# Substitutions in a nanobody against a VCBS repeat-containing protein

The target is a bacterial VCBS repeat-containing protein, or possibly one domain of it. The site consists largely of loops, with acidic side chains alongside aromatic and aliphatic ones.

Target sequence: MEPVQLPSNLQPVEPLTTGDLNEDGLPEHLSLINHQASIYANENLVWQSPPEWNVTQAAFTDLNHDGLLEATLLVWREFHPWPVDAWLPHGGRIASFHDAQNQSCHIILIGWNHGAYRELWAGSALADPIITFTAADLDGDGMQELATLEGSYTTHGSGIAHALKIWRWNFFGFNAVSSIEGSFHQMALSKSSEGSLFVLTP

Starting nanobody: EVQLVESGGGLVQAGGSLRLSCAASGSTVSDNRAGWYRQAPGKQRVVVASISPKGSTHYSNSVKGRFTISRDNAKNTVYLQMNSLKPEDTAVYYCWLGDGSFRPYWGQGTQVTVSS

Computed backbone of the complex, before any changes:
């Protein structure tokens, strides 16, 4: 997963914000306005992120590989330790995974299940916050991987990323399966004329 | 509490067929996403197939055209019909059912072994 020579004729791939999440044959629409994510069905609001979440990015993806789209949200919110670690005198394994304002960074999946739009999965506070993500089938197996640029809590999850990581769903969450250290300013998903998908770091 | 019991595994020659069953209790298969994943020795669990509440199906590329997921709501059971089996299909197969919780439910899974 080292840098490769780029093919010619790369085309950008835009994040998905329209799709049929509940199988009613009609598309839902994802909105991100003023750090609040909303899902609309036929122009009716059907789900909205809580006001205490600061949502910095949202897209429809299938990162948990169940064949249905979910809204994947990049979320900053008040840090809480793992409930199981509340018993530990030192605050547990993730006690430092927050910024100076006690805000932590999370990936959260929202999807249609059991008759409603629900939080399907919420990740714990990330050790390094994500600046930006994209999702694509990067290895051609029919399953989307999560690609992330990692920042630092000292810069509040902004600025130059120190790593690009590829993550795969493992039924409990995401495992990092590849990592490139460096200085990355941006990330873009692109497609070659042959249909191969590339993550670019211009 | 949701319980899932997988069955139908066994030893089969390459090219053969097996049908796996997953009987659920404590929740209904008709209201939930359901599916199968497998774990080969020394490897991580990977998704094989899924079925939505409305019956839409999804398959990994490695099993498309060979495996069929289905369910019987009256028996509260999810099935995986596996045809044209290959040695690389050898794994423990686990079903899942849930509201977006993809944590495995406790049980043994069912072993599928495909001999060449």
């Amino acid at each position: 997963m080292e840098p490769v020579q780029l093919p010619s004729n790369l085309q950008p791939v835009e994040p998905l914000t329209t799709g049929d999440l509940n199988e009613d044959g009609l598309p839902e629409h994802l909105s991100l306005i003023n750090h609040q994510a909303s899902i609309y069905a036929n122009e009716n609001l059907v789900w909205q992120s809580p006001p205490e979440w600061n949502v910095t990015q949202a897209a429809f993806t299938d990162l948990n590989h169940d064949g249905l789209l979910e809204a994947t949200l990049l979320v900053w919110r008040e840090f809480h330790p793992w409930p199981v670690d509340a018993w530990l005198p030192h605050g547990g394994r993730i006690a430092s995974f927050h910024d100076a304002q006690n805000q932590s960074c999370h990936i959260i999946l929202i999807g249609w299940n059991h008759g409603a739009y629900r939080e399907l999965w919420a990740g714990s506070a990330l050790a390094d916050p994500i600046i930006t993500f994209t999702a694509a089938d990067l290895d051609g197996d029919g399953m989307q991987e999560l690609a992330t640029l990692e920042g630092s809590y000292t810069t509040h999850g902004s600025g130059i990323a120190h790593a690009l990581k590829i993550w795969r769903w493992n039924f409990f969450g995401f495992n990092a399966v590849s990592s490139i250290e460096g200085s990355f300013h941006q990330m873009a998903l692109s497609k070659s004329s042959e249909g191969s998908l590339f993550v670019l770091t211009p | 509490e949701v319980q899932l019991v997988e069955s139908g595994g066994g030893l089969v020659q390459a090219g053969g067929s097996l049908r796996l069953s997953c009987a659920a209790s404590g929740s209904t298969v008709s209201d939930n996403r359901a599916g199968w994943y497998r774990q080969a020795p020394g490897k991580q669990r990977v998704v094989v197939a899924s079925i939505s509440p409305k019956g839409s199906t999804h398959y990994s590329n490695s099993v498309k055209g060979r495996f069929t997921i289905s369910r019987d709501n009256a028996k509260n059971t999810v099935y995986l019909q596996m045809n044209s089996l290959k040695p690389e299909d050898t794994a423990v197969y686990y079903c899942w059912l849930g509201d977006g919780s993809f944590r495995p439910y406790w049980g043994q899974g069912t072993q599928v072994t495909v001999s060449s």

Numbering is sequential along each chain and follows no antibody scheme. All structures and binding changes here are computational predictions, not observations.

Initially, the binder's CDR1 residue Arg33 forms salt bridges with target Asp66 and Glu70. CDR2 meets target Glu23 and the Asp66 loop, CDR3 reaches target Asn113, and the framework lies against target Met143 and Phe171. Each mutant is built on the running best, beginning with this design.

## S50Y

Ser50 in CDR2 packs against target Asp66 and hydrogen-bonds to its backbone. With S50Y, the predicted verdict is weaker binding. The mutant cannot be placed confidently, but a tyrosine ring is probably too bulky for so close an approach.

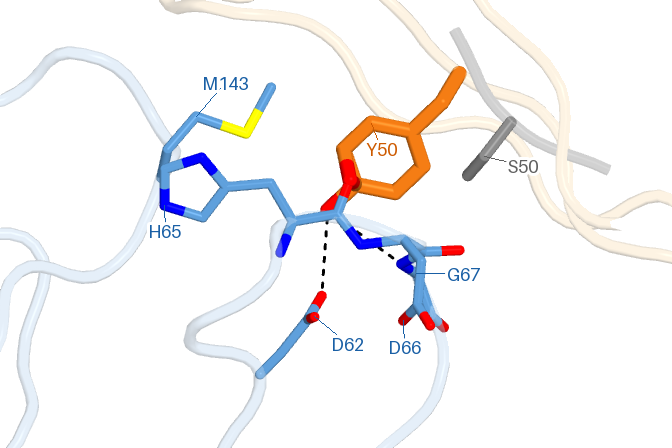
S50Y, with the old side chain gray, the new one orange, and target residues including His65, Asp66 and Gly67 blue. These views use one predicted model apiece and draw its polar contacts as dashes; the text goes by what most predictions agree on, which may be fewer bonds.

## N32G+H58Y

Asn32 in CDR1 grazes target Asn113 and His114, while His58 in CDR2 rests on target Gly67. In this mutant, modelled recognition is poorer than in the running best. There is no dependable structure, and either a looser CDR1 or the larger ring could be responsible.

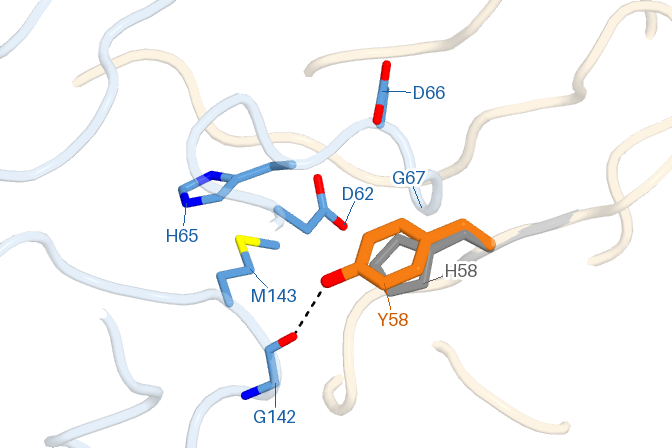
H58Y near target His65, Asp66, Gly67 and Met143.

## S52P

Ser52 in CDR2 hydrogen-bonds to target Glu23 and lies against target Leu68. The binder bearing S52P is predicted to hold the target less well than the running best. Its geometry is uncertain, though proline removes the hydroxyl and may also distort the loop.

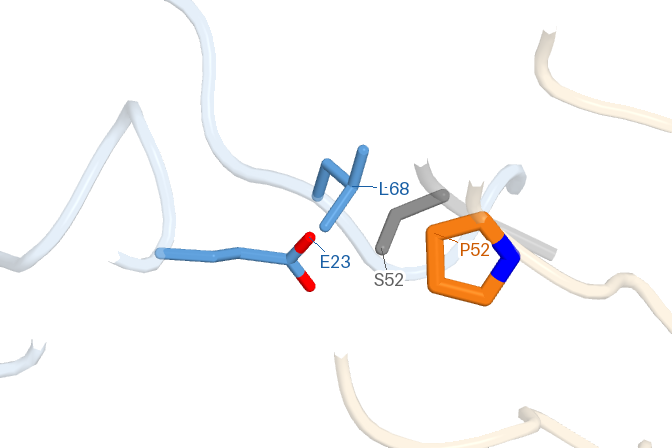
S52P beside target Glu23 and Leu68.

## D31N+S56Y

Asp31 in CDR1 skims target Asn113 and His114, and Ser56 in CDR2 hydrogen-bonds to target Glu23. With both substitutions, affinity is expected to decrease. No reliable pose emerges. Losing the short serine donor is a plausible cause, but its effect cannot be separated from that of D31N.

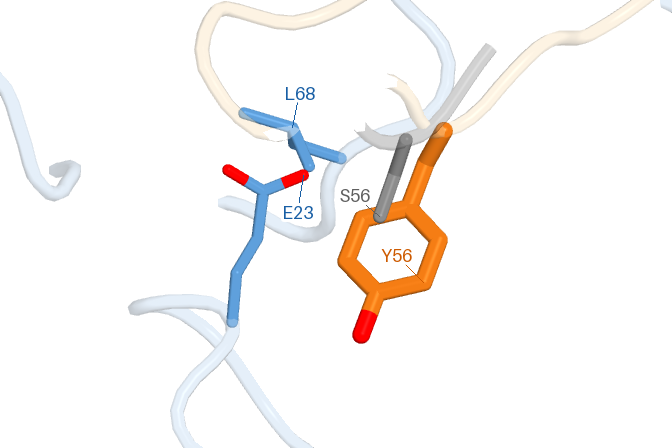
S56Y with target Glu23 and Leu68.

## P53N+H58Q

Both positions are in CDR2, where Pro53 just reaches target Glu23 and His58 covers target Gly67. The mutant shows a computed loss in affinity. Its contacts are uncertain; glutamine may cover the glycine less well than a flat ring, although P53N could also contribute.

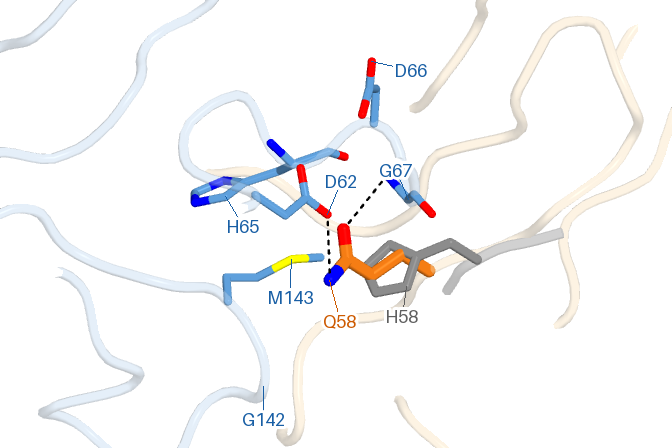
H58Q near target His65, Asp66, Gly67 and Met143.

## K54H

Lys54 in CDR2 lies along target Glu23 and hydrogen-bonds to its backbone. The prediction for K54H is that binding worsens. No trustworthy arrangement is found, but the shorter, mostly neutral histidine probably suits this acidic loop less well.

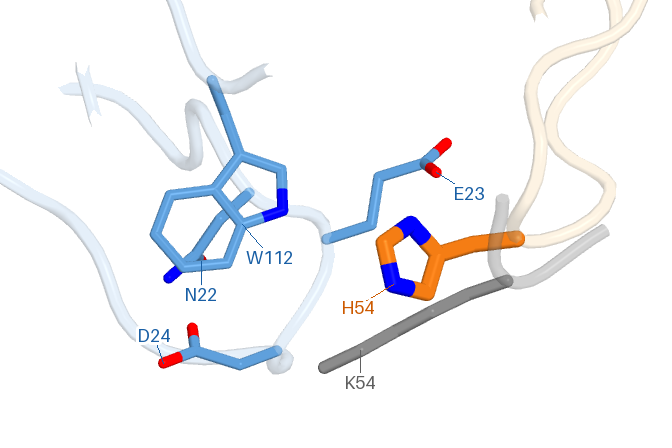
K54H with target Asn22, Glu23, Asp24 and Trp112.

## P104I

Pro104 in CDR3 has no persistent contact with the target at this stage. With isoleucine there, predicted recognition falls below that of the running best. The pose is uncertain, and contacts do not explain the loss; proline may help shape the loop.

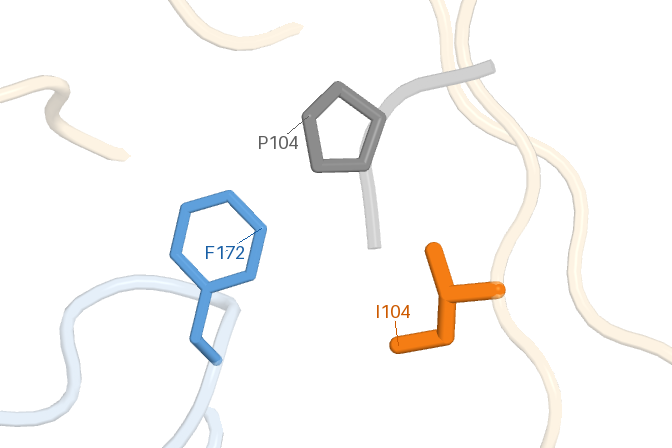
P104I laid onto the earlier design's pose, near target Phe172.

## N32L+F102L

Asn32 in CDR1 lightly touches target Asn113 and His114, and Phe102 in CDR3 has no steady partner on the target. This binder is predicted to stick about as well as the running best. It has no confident placement, and the substitutions could be neutral or could cancel. The starting design stays.

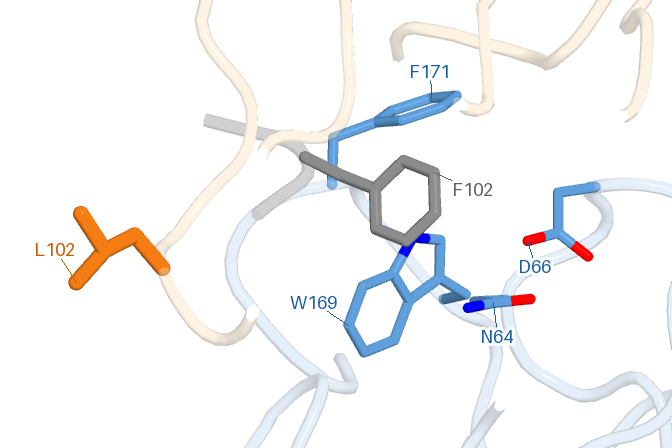
F102L laid onto the earlier design's pose, with target Asn64, Asp66, Trp169 and Phe171.

## P53E+F102P

Pro53 in CDR2 only brushes target Glu23, while Phe102 in CDR3 makes no lasting contact. With this pair, affinity is expected to increase, and the mutant becomes the running best.

Glu53 hydrogen-bonds to the backbone of target His114, and Pro102 grazes target Leu120. In the framework, Tyr37 gains a hydrogen bond to target Trp169, while Gln44 and Arg45 settle against target Asn175 and Phe172, respectively. Binder Arg33 loses its packing with target Asp66 and Leu68, as does binder Val47 with target Phe171. The nanobody seems to reseat itself, and either substitution could contribute.

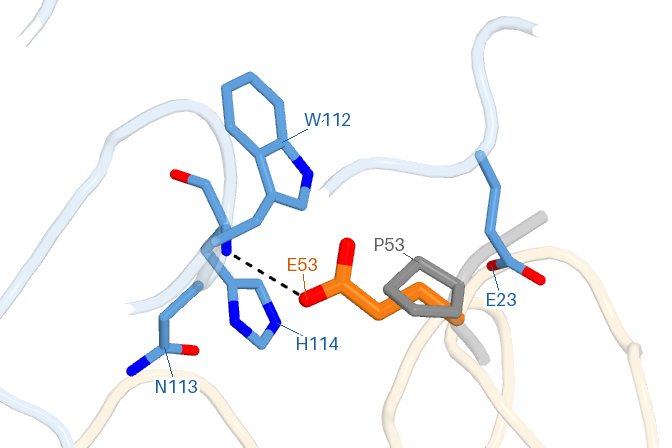
P53E with target Glu23, Trp112, Asn113 and His114.

## N32S+H58F

Asn32 in CDR1 now hydrogen-bonds to target His114, and His58 in CDR2 still sits on target Gly67. The mutant gives a computed gain in affinity, and both substitutions are carried forward.

Phe58 spreads across target His65, Asp66 and Gly67. Ser32 hardly reaches target His114, but the backbone of binder Asp31 picks up a hydrogen bond to it. A plain aromatic face may suit the target's Gly67 loop. The earlier tyrosine mutant differs in both its hydroxyl and its partner substitution, so the credit remains shared.

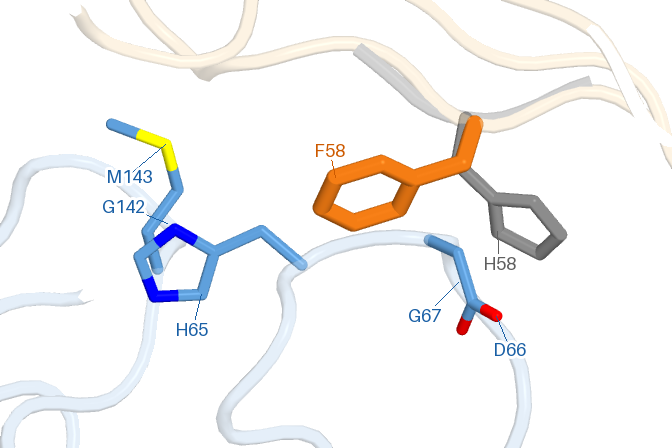
H58F near target His65, Asp66, Gly67 and Met143.

## D31T+F58R

Asp31 in CDR1 bonds through its backbone to target His114, and Phe58 in CDR2 covers target His65 to Gly67. Here the predicted verdict is much weaker binding. No clear pose results. Arginine may be a poor replacement for the ring despite the nearby acids, or branched threonine may disturb CDR1.

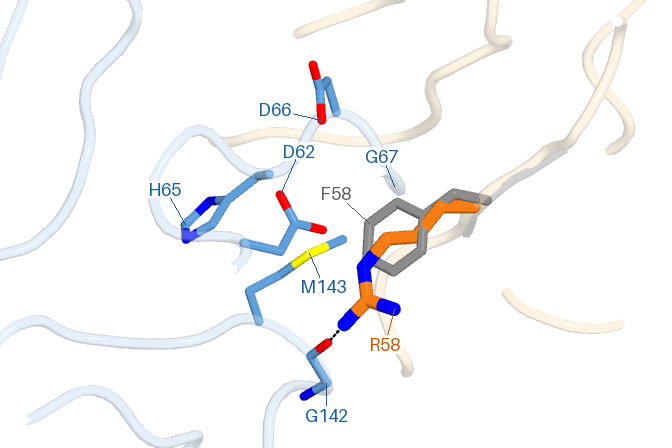
F58R with target Asp62, His65, Asp66 and Gly67.

## G100L

Gly100 in CDR3 makes a backbone hydrogen bond to target His114. In the G100L mutant, modelled recognition is far poorer than in the running best.

Leu100 finds no steady partner, binder Asp99 loses its backbone bond to target His114, and binder Gln44 leaves target Asn175. New packing of binder Arg33 on target Asp66 and binder Pro104 on target Phe172 does not compensate. Glycine probably permits a turn that presents the CDR3 backbone to the target.

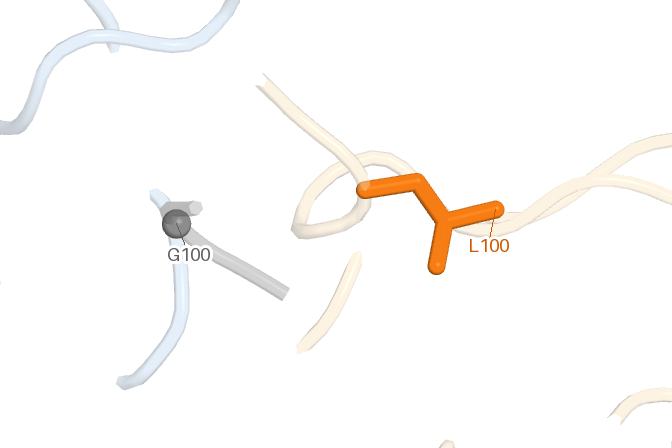
G100L, with the old binder laid onto the new pose and no target residue close enough to draw.

## S52K

Ser52 in CDR2 retains its hydrogen bond to target Glu23 and its contact with target Leu68. The binder bearing S52K is predicted to stick far worse than the running best. Its placement is unresolved. Taken with S52P, this suggests that a small hydroxyl fits here better than even a complementary charge.

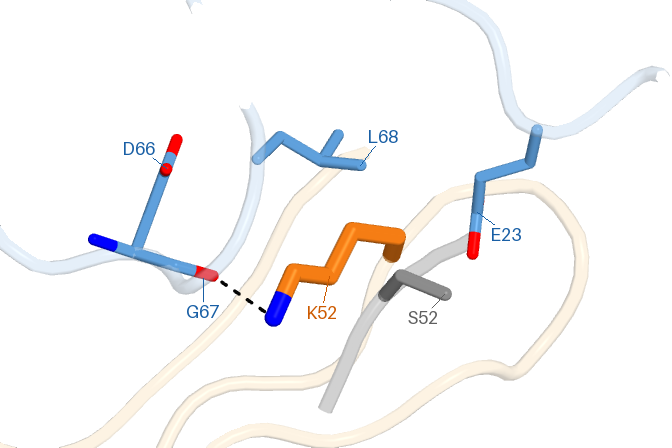
S52K with target Glu23, Asp66, Gly67 and Leu68.

## K54R

Lys54 in CDR2 now hydrogen-bonds to the backbones of target Asn22 and Glu23, and packs against the latter. With arginine, affinity is expected to drop sharply. Arg54 keeps the contacts with target Glu23 and also touches target Asp24, but lacks the bond to target Asn22. Since charge is conserved, the fit of lysine's compact amino group probably matters.

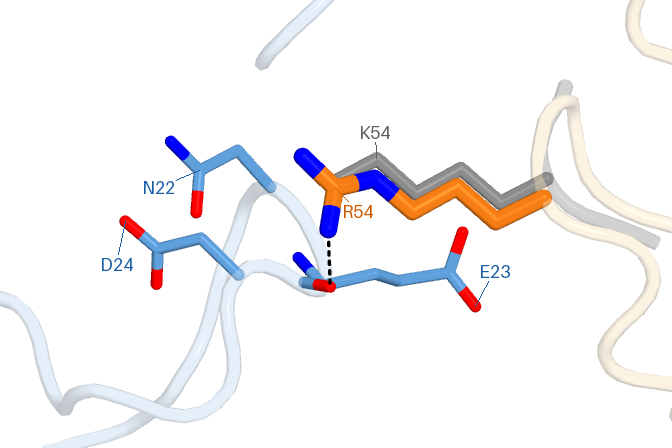
K54R beside target Asn22, Glu23 and Asp24.

## K54A

Alanine truncates the same lysine, which reaches target Asn22 and Glu23. The mutant shows a large computed loss in affinity. No reliable structure is available, but a methyl group supplies neither charge nor hydrogen bonds. With histidine and arginine also losing, both lysine's shape and its charge appear useful.

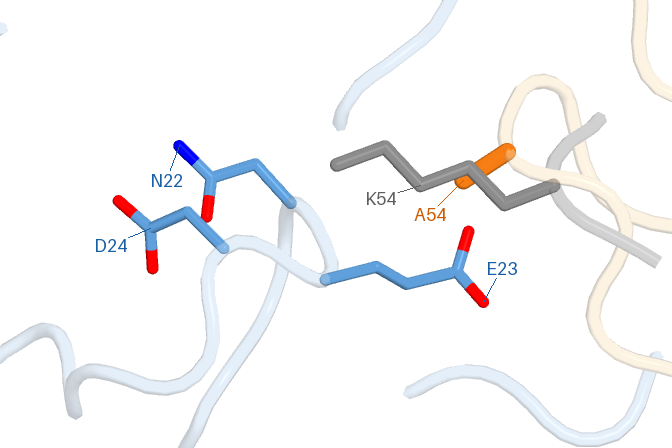
K54A beside target Asn22, Glu23 and Asp24.

## E53T

Glu53 in CDR2 packs against target His114 and hydrogen-bonds to both its backbone and its side chain. The prediction for E53T is that binding worsens greatly. The pose is uncertain, but threonine probably lacks the reach and charge for these contacts. This single substitution supports a role for the glutamate itself.

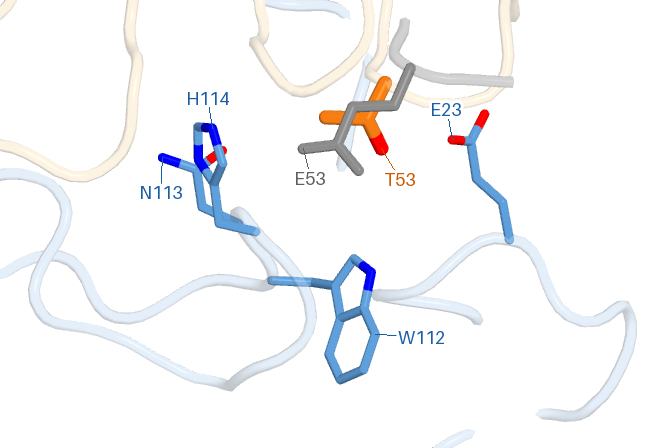
E53T with target Glu23, Trp112, Asn113 and His114.

## G98R

Gly98 in CDR3 makes only glancing contact with target His114. In the G98R mutant, predicted recognition improves over the running best, and the substitution is kept. Arg98 packs against target Asn113 and Leu120 and hydrogen-bonds to the leucine's backbone. Its long side chain seems to bridge to a strand that glycine cannot reach, offering both a packing surface and a polar tip.

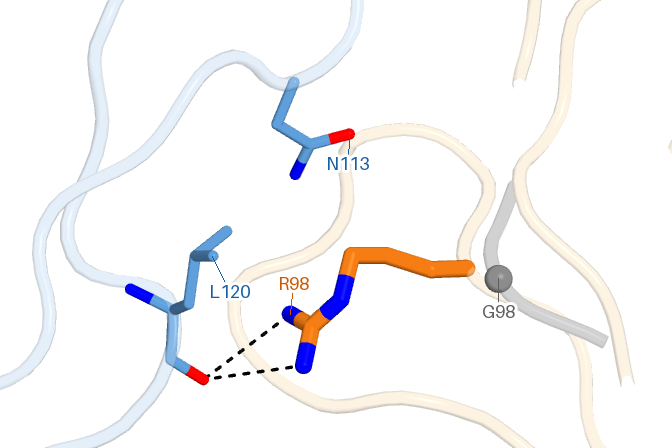
G98R with target Asn113 and Leu120.

## D31N+D99Q

Asp31 in CDR1 and Asp99 in CDR3 both hydrogen-bond to target His114 through their backbones. With both turned into amides, affinity is expected to fall steeply.

Gln99 hydrogen-bonds to target His114, but Asn31 scarcely touches it, and binder Gly100 loses its backbone bond to target Asn113. A flexible side-chain bond may be a poor trade for backbone bonds, and the lost charges could also matter. Neither substitution is tested alone.

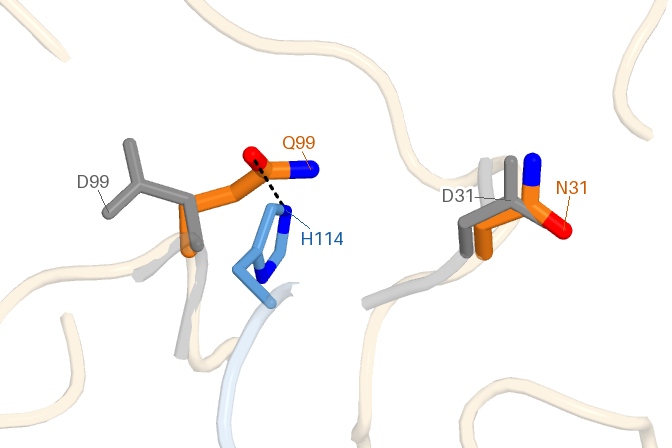
D99Q and D31N with target His114.

## The overall best and what the target wants

The best design is the G98R mutant, which carries N32S+P53E+H58F+G98R+F102P relative to the start. It is predicted to bind far better than the starting nanobody, and its interface is modelled with moderate confidence.

Final sequence: EVQLVESGGGLVQAGGSLRLSCAASGSTVSDSRAGWYRQAPGKQRVVVASISEKGSTFYSNSVKGRFTISRDNAKNTVYLQMNSLKPEDTAVYYCWLRDGSPRPYWGQGTQVTVSS

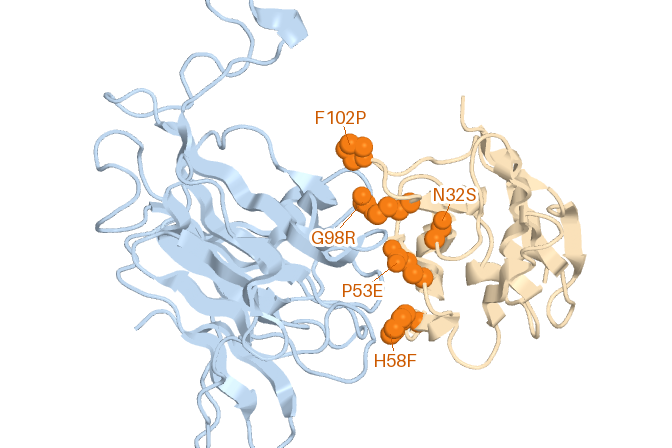
The whole final complex, with the target pale blue, the binder pale orange and side chains that differ from the start as orange spheres.

The predictions favor a closely fitted CDR2 against the target's acidic loops: small hydroxyls at binder positions 50 and 52, probably also at 56, and lysine at 54. Phenylalanine at 58, tested only together with serine at 32, is favored over target Asp66 and Gly67.

Around target Asn113 and His114, they favor glutamate at binder position 53, glycine at 100 and arginine at 98, which extends to target Leu120. Backbone hydrogen bonds from binder residues 31, 99 and 100 appear worth preserving.

Binder Arg33 supplies the salt bridges, while binder Tyr37, Trp96 and Trp106 gather around target Phe171. These positions are never varied, so their importance is inferred from contacts alone.

The predictions disfavor bulk in place of the CDR2 serines or Gly100, proline at 52, isoleucine for Pro104, and even a conservative replacement of Lys54. Although much of the site is acidic, added positive charge appears to help only where the side chain also fits.